Student: The target is a HEAT repeat domain-containing protein from Cyclobacteriaceae.

Target sequence: MQEETQKLFDKISDPKEKEAFYFADKLGKINTEEVRDKLIELVKGDNWEVAYLACRALSRTNFNKESLDAIFSVIHDRKNKNHQGAFVQILEEFDLSDSFVDIFKIYLFGNFKAETLAKVYLDTEEFELTPRTLRKATKHWNHYLHNPEDEGSVAIKKAEVEPMLEEIKALFEEE

Starting minibinder: SNLSPEEKAAKLAEAFRLPFKEQDTGEPVTEEEIATIKELIALLAKEGVIDAGAVARFNHHVKKLEKKVEERKQ

In silico complex, binder last:
Amino acid sequence: MQEETQKLFDKISDPKEKEAFYFADKLGKINTEEVRDKLIELVKGDNWEVAYLACRALSRTNFNKESLDAIFSVIHDRKNKNHQGAFVQILEEFDLSDSFVDIFKIYLFGNFKAETLAKVYLDTEEFELTPRTLRKATKHWNHYLHNPEDEGSVAIKKAEVEPMLEEIKALFEEE
Amino acid sequence: SNLSPEEKAAKLAEAFRLPFKEQDTGEPVTEEEIATIKELIALLAKEGVIDAGAVARFNHHVKKLEKKVEERKQ
């Protein structure tokens, strides 16, 4: 790791740094696998503020899939539920076209802020949908129906999810 | 009440600030803030900023906030 690059990592890890977003953006623009892997390590670390800055930096790289894999793993981990909304917010910086199932899971299982943001993504993003996408989403929907943590939400989400899944199913019925 | 797109976005942002207060700050939402949230939900629905599904989800969350307020009184 070059000394100049390490100084950028030191800046985003410093809780007293007032321009952390500027340094995160510079760090992401380096756009190398070495920097990517270190950023992913920080995303998965125990300091949620540094993890958030690392997500910001990853959004400036060309490593969209690798970045999203790491970010979704953090979002779906129950230990991070209190900060889930911040990580879901940063998803707007990424290409979500292949992320329908992950965002659908956030809508079903996330806290109120995460659920709210996820529904906006479900309504506004253009997803690449396949029969496998539908099968995976249906599996998670069935799991939610049989294991609701909030029974009061079931009828509400059913009214939104069932038409959504039927529309996706219709895309594949021309055969 | 014809709100501009910018005014609708600002009211939506304010409506989200109060329900997220506990998640963002750790401070509980008060009864007065819950009343404000209800008024903003009704306004956003009337102006077409949020759909019926969003109204239902937000009202359900309001009921959960009300339950927390009642539990704090005990």

Tutor: Every structure and effect on binding here is a computed prediction, not a measurement.

Student: The first trial changes the binder's glutamate 33 to aspartate, in helix 2, where it has no lasting target contact. Should I expect a boost in binding?

Tutor: No, expect a steep decline, with no reliable bound arrangement predicted. The contacts don't explain this, though aspartate favors helices less and may unsettle the fold.

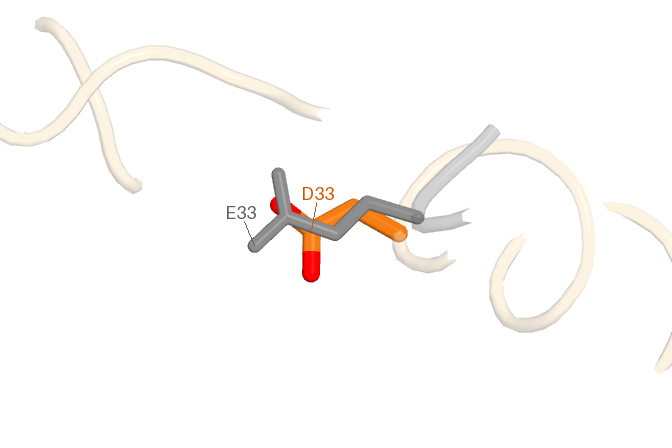
Glutamate 33 to aspartate, with the old side chain gray and the new orange; target residues, blue in close-ups, are too distant to appear. Only one of the repeated predictions is pictured each time, with dashes for its possible hydrogen bonds; the discussion ignores those that don't recur across predictions.

Student: Asp24 in helix 1 forms a salt bridge with the target's Lys113. Should I worry about changing aspartate 24 to isoleucine?

Tutor: Yes, binding is predicted to worsen sharply. The binder cannot be placed with confidence, probably because a hydrocarbon side chain offers lysine no opposite charge.

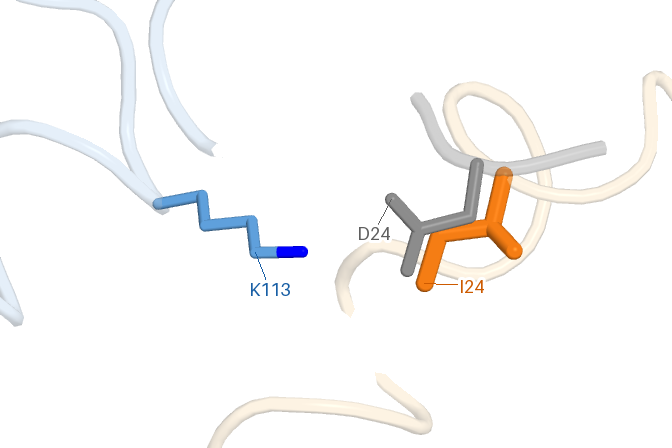
Aspartate 24 to isoleucine, overlaid on the earlier pose beside the target's Lys113.

Student: Phe58 in helix 3 rests against the target's Phe112 and Thr116. What would you expect from phenylalanine 58 to methionine?

Tutor: Stronger binding, probably, and this becomes the current lead. Met58 touches only Phe112, and the binder shifts. Its Leu12 reaches the target's Thr116 and Val120, and its Phe16 meets Phe112, while its Phe20 leaves Phe112 and Thr116. The binder's Asp51 also moves away from the target's like-charged Asp123. A flexible side chain may let the helices settle more comfortably.

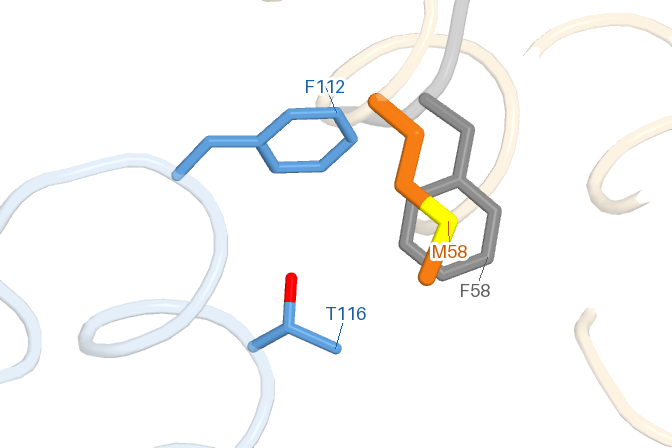
Phenylalanine 58 to methionine, with the target's Phe112 and Thr116.

Student: In the current lead, the backbone of Thr25 in helix 1 hydrogen-bonds to the target's His83. Does threonine 25 to glutamate push affinity up or down?

Tutor: Far down, in the prediction. Glu25 holds no steady contact, and the binder slips back toward its starting arrangement, giving up the Leu12 and Phe16 contacts it just gained. Since the lost hydrogen bond came from the backbone, the side chain presumably acts indirectly.

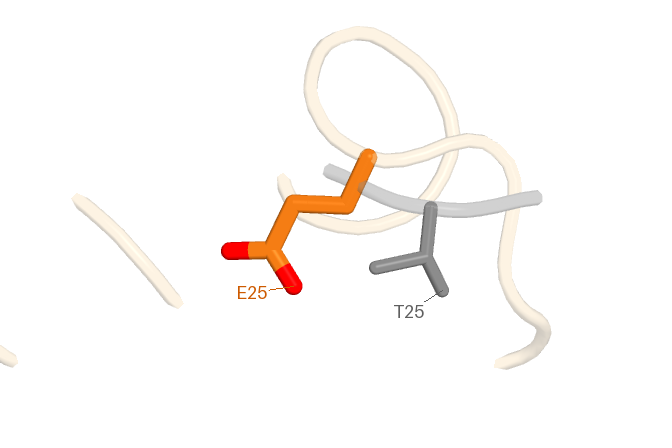
Threonine 25 to glutamate, with the old binder overlaid on the new pose and no target residue nearby.

Student: Phe16 in helix 1 lies against the target's Phe112, Lys113, Thr116 and Leu117, and its backbone hydrogen-bonds to Lys113. Does the binder attach better after phenylalanine 16 to tyrosine?

Tutor: No, it is predicted to attach far less well, and no dependable pose emerges. This snug, largely nonpolar site may lack room or a partner for the added hydroxyl.

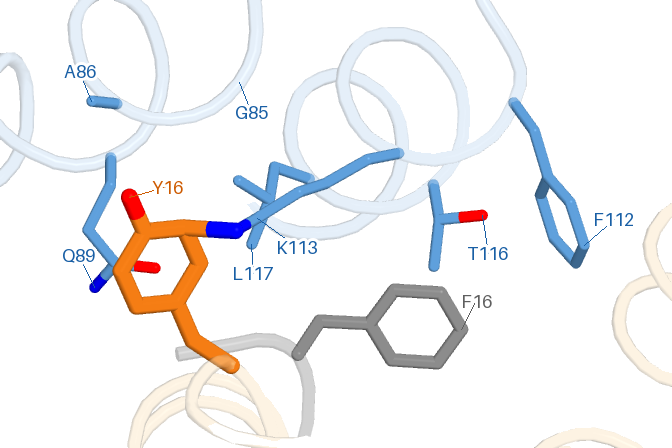
Phenylalanine 16 to tyrosine, among target residues including Phe112, Lys113, Thr116 and Leu117.

Student: One turn along, Phe20 leans on the target's Lys113. If the current lead acquires phenylalanine 20 to tyrosine, which way does binding move?

Tutor: Steeply downward, most likely, leaving the docking uncertain. That lone contact explains little, but the hydroxyl may be awkward to accommodate so near the target's Phe112 and Thr116.

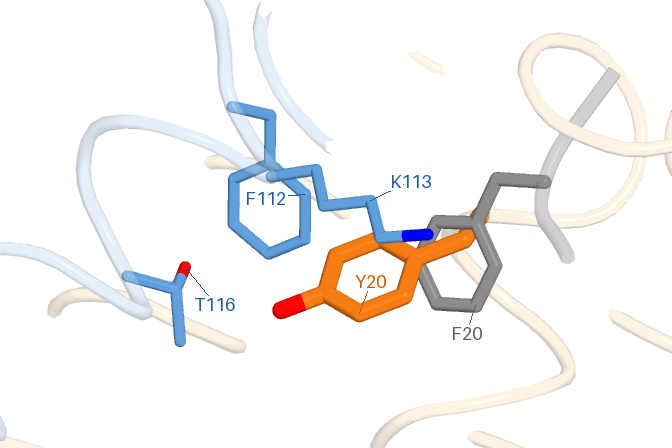
Phenylalanine 20 to tyrosine, with the target's Phe112, Lys113 and Thr116.

Student: Asp24 now touches the target's Gly85, hydrogen-bonds to the Ala86 backbone and pairs with Lys113. Should I expect aspartate 24 to proline to help binding?

Tutor: No, expect a large decline. Pro24 touches the target's Trp48 instead, and the binder's Leu18 and Gln23 lose backbone hydrogen bonds to Lys113 and Gly85. Both proline and isoleucine remove the negative charge, which suggests that it matters here.

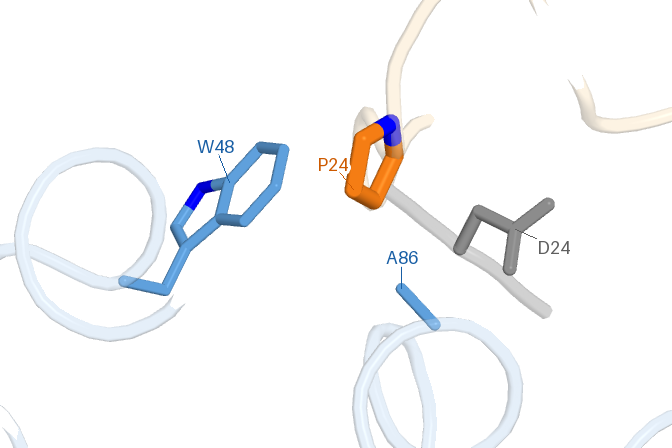
Aspartate 24 to proline, with the old binder overlaid on the new pose near the target's Trp48 and Ala86.

Student: Gly26, in a loop, shares a backbone hydrogen bond with the target's Asn82. Might glycine 26 to aspartate wreck binding?

Tutor: Binding is predicted to worsen, though less drastically. Asp26 finds no lasting partner, and the binder shifts, trading its Leu12 and Phe16 contacts with Thr116 and Phe112 for ones through Pro19 and Phe20. The loop may need a backbone shape that glycine adopts most easily.

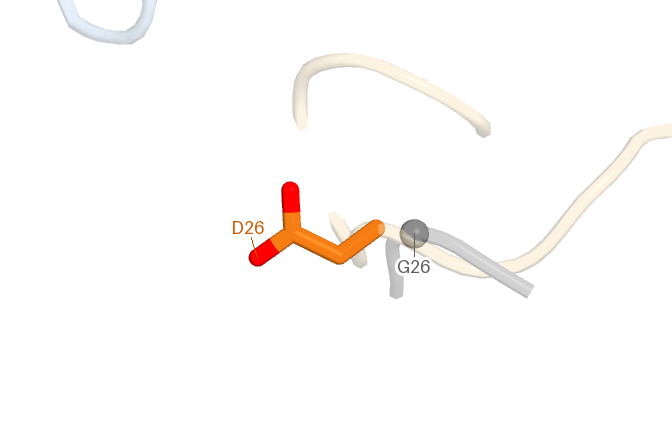
Glycine 26 to aspartate, with the old binder overlaid on the new pose and no target residue in range.

Student: Arg17 in helix 1 touches the target's Gln89 and forms a salt bridge with its Glu92. What would you expect from arginine 17 to glutamate?

Tutor: Much weaker binding, likely, with no trustworthy complex. Reversing the charge plausibly turns attraction to Glu92 into repulsion.

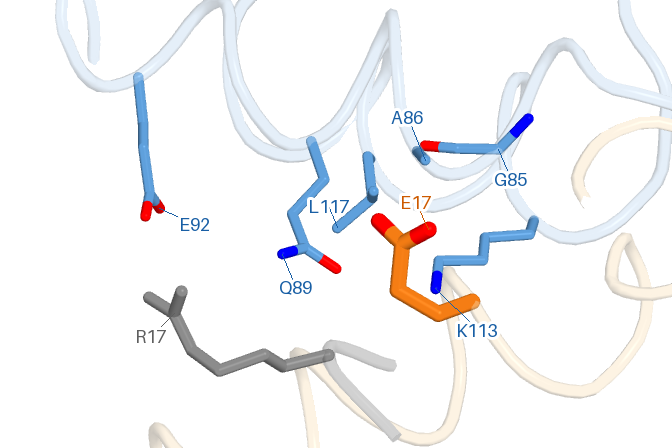
Arginine 17 to glutamate, overlaid on the earlier pose near target residues including Gln89 and Glu92.

Student: Val62 in helix 3 only grazes the target's Phe112. Does valine 62 to tyrosine send affinity up or down?

Tutor: Well down, by the prediction, and the binder has no convincing placement. The much larger ring may crowd Phe112 or the binder's own helices.

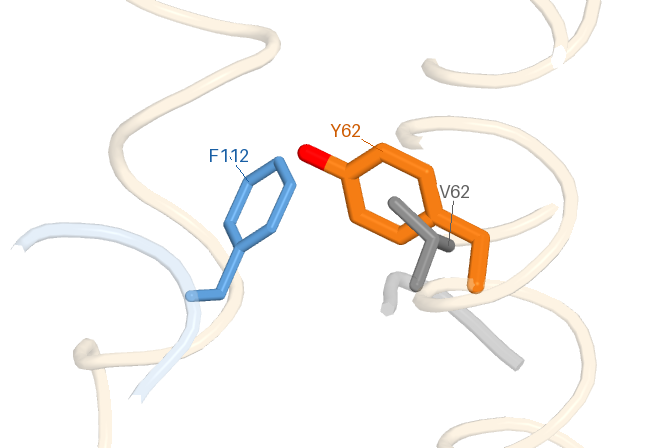
Valine 62 to tyrosine, beside the target's Phe112.

Student: Pro19 in helix 1 makes no consistent contact with the target. Does the binder attach better after proline 19 to leucine?

Tutor: Yes, it is predicted to, and this becomes the current lead, keeping Met58. Leu19 settles against the target's Phe112 as the pose shifts. The binder's Phe20 regains Phe112 and Thr116 and its Ala56 meets Ile156, while Leu12 lets go of Thr116 and Val120, and Phe16 of Phe112. Phe20 also returned in weaker variants, so the likelier reasons are leucine's nonpolar contact and its better fit in a helix.

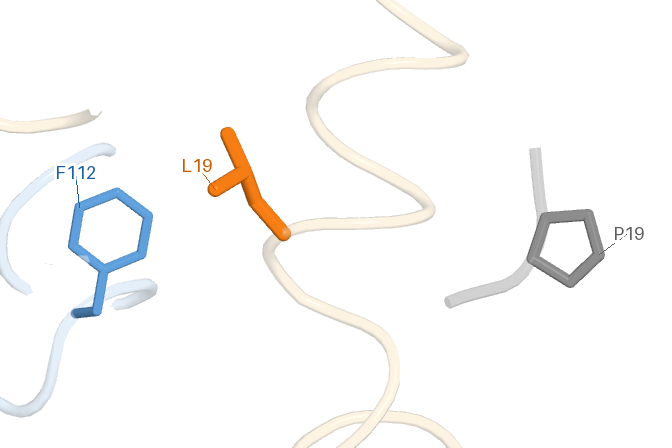
Proline 19 to leucine, with the old binder overlaid on the new pose beside the target's Phe112.

Student: Arg57 in helix 3 forms a salt bridge with the target's Glu160 and lies against its Lys119, despite the like charge. With arginine 57 to proline, which way does binding move?

Tutor: Far downward, most likely, with no credible pose left. Proline removes the salt bridge and probably distorts the helix, outweighing any relief from repulsion.

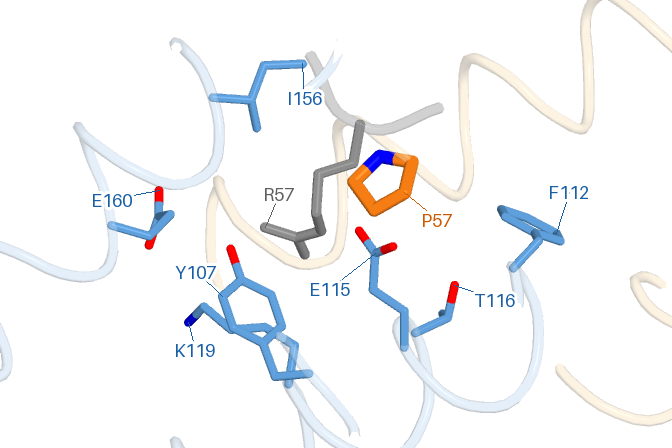
Arginine 57 to proline, among target residues including Glu115, Lys119 and Glu160.

Student: Gln23 in helix 1 hydrogen-bonds to the target's Asn111 and touches Lys113. Should I expect glutamine 23 to glutamate to boost binding?

Tutor: Yes, a boost is likely, and it joins Met58 and Leu19 in the current lead. Glu23 keeps both contacts, touches the target's Asn82 and hydrogen-bonds to the backbone of Gln84 and Gly85. A carboxylate accepts hydrogen bonds well from backbone NH groups, and Lys113 may favor its charge. That seems to outweigh the binder's Asp51 approaching the target's like-charged Glu160.

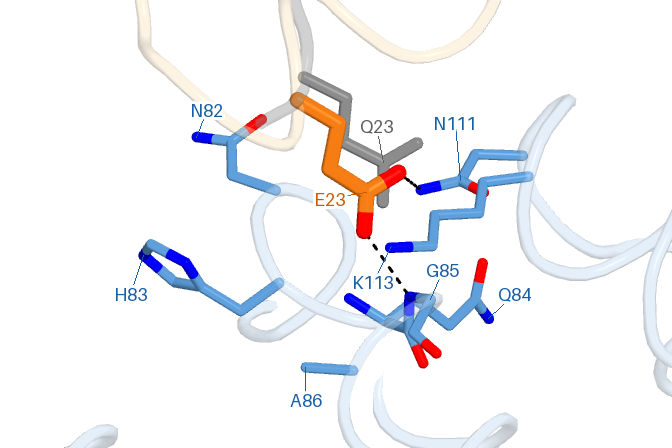
Glutamine 23 to glutamate, with target residues including Asn82, Gln84, Gly85, Asn111 and Lys113.

Student: Given those contacts with Gln84, Gly85 and Asn111, should I worry about glutamate 23 to proline?

Tutor: Yes, binding is predicted to worsen. Pro23 merely brushes the target's Asn82, presumably because its short, nonpolar ring cannot replace those hydrogen bonds.

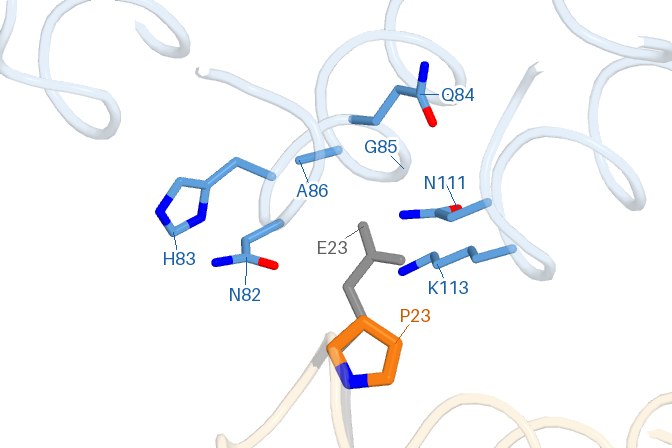
Glutamate 23 to proline, with target residues including Asn82, Gln84, Gly85 and Asn111.

Student: The current lead still has Glu23 in that polar site beside the target's Lys113. What would you expect from glutamate 23 to lysine?

Tutor: Much weaker binding, likely, and no well-defined pose. Lysine's charged tip cannot accept hydrogen bonds and may repel Lys113. That fits the predicted order here: glutamate ahead of neutral glutamine and proline, and lysine well behind glutamate.

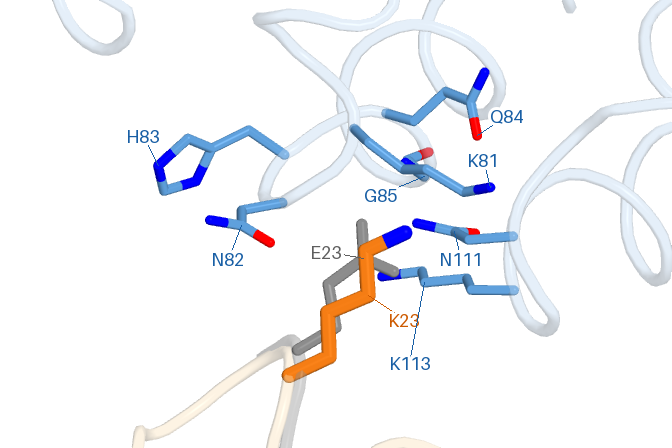
Glutamate 23 to lysine, overlaid on the earlier pose near target residues including Lys81, Asn111 and Lys113.

Student: Which design comes out best overall?

Tutor: The one combining phenylalanine 58 to methionine, proline 19 to leucine and glutamine 23 to glutamate. It is predicted to bind far better than the start, with a confidently modelled interface.

Final sequence: SNLSPEEKAAKLAEAFRLLFKEEDTGEPVTEEEIATIKELIALLAKEGVIDAGAVARMNHHVKKLEKKVEERKQ

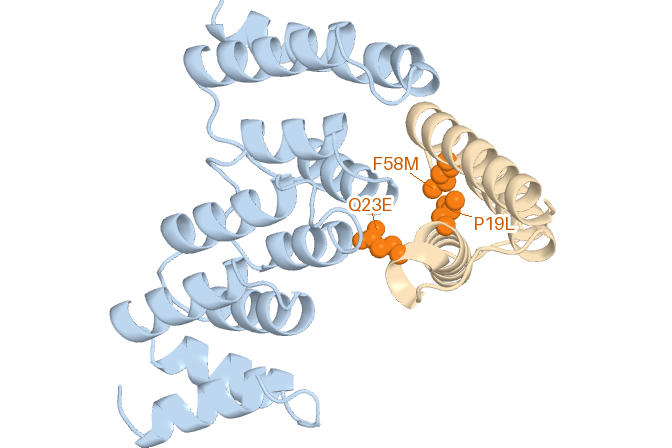
The final complex, with the target pale blue, the binder pale orange and the substituted side chains as orange spheres.

Student: So what does this target want from a binder?

Tutor: The predictions favor nonpolar side chains over its Phe112 and Thr116, supplied by the binder's Phe16, Leu19 and Phe20. Methionine is preferred to phenylalanine at 58, although it has no steady target contact in the final model. Acidic residues suit binder positions 23 and 24, with Glu23 hydrogen-bonding to the target's Gln84, Gly85 and Asn111, and Asp24 pairing with its Lys113.

On helix 3, the predictions favor keeping Arg57 opposite the target's Glu160. The binder's Ala56 meets Ile156, His61 meets Phe112, and His60 and Lys64 engage Asp150, though no trial varies those positions.

They argue against tyrosine at binder positions 16, 20 or 62, proline at 23, 24 or 57, charge reversal at 17 or 23, and losing the charge at 24. They also favor leaving Thr25, Gly26 and Glu33 alone, even though none has a steady target contact in the final model.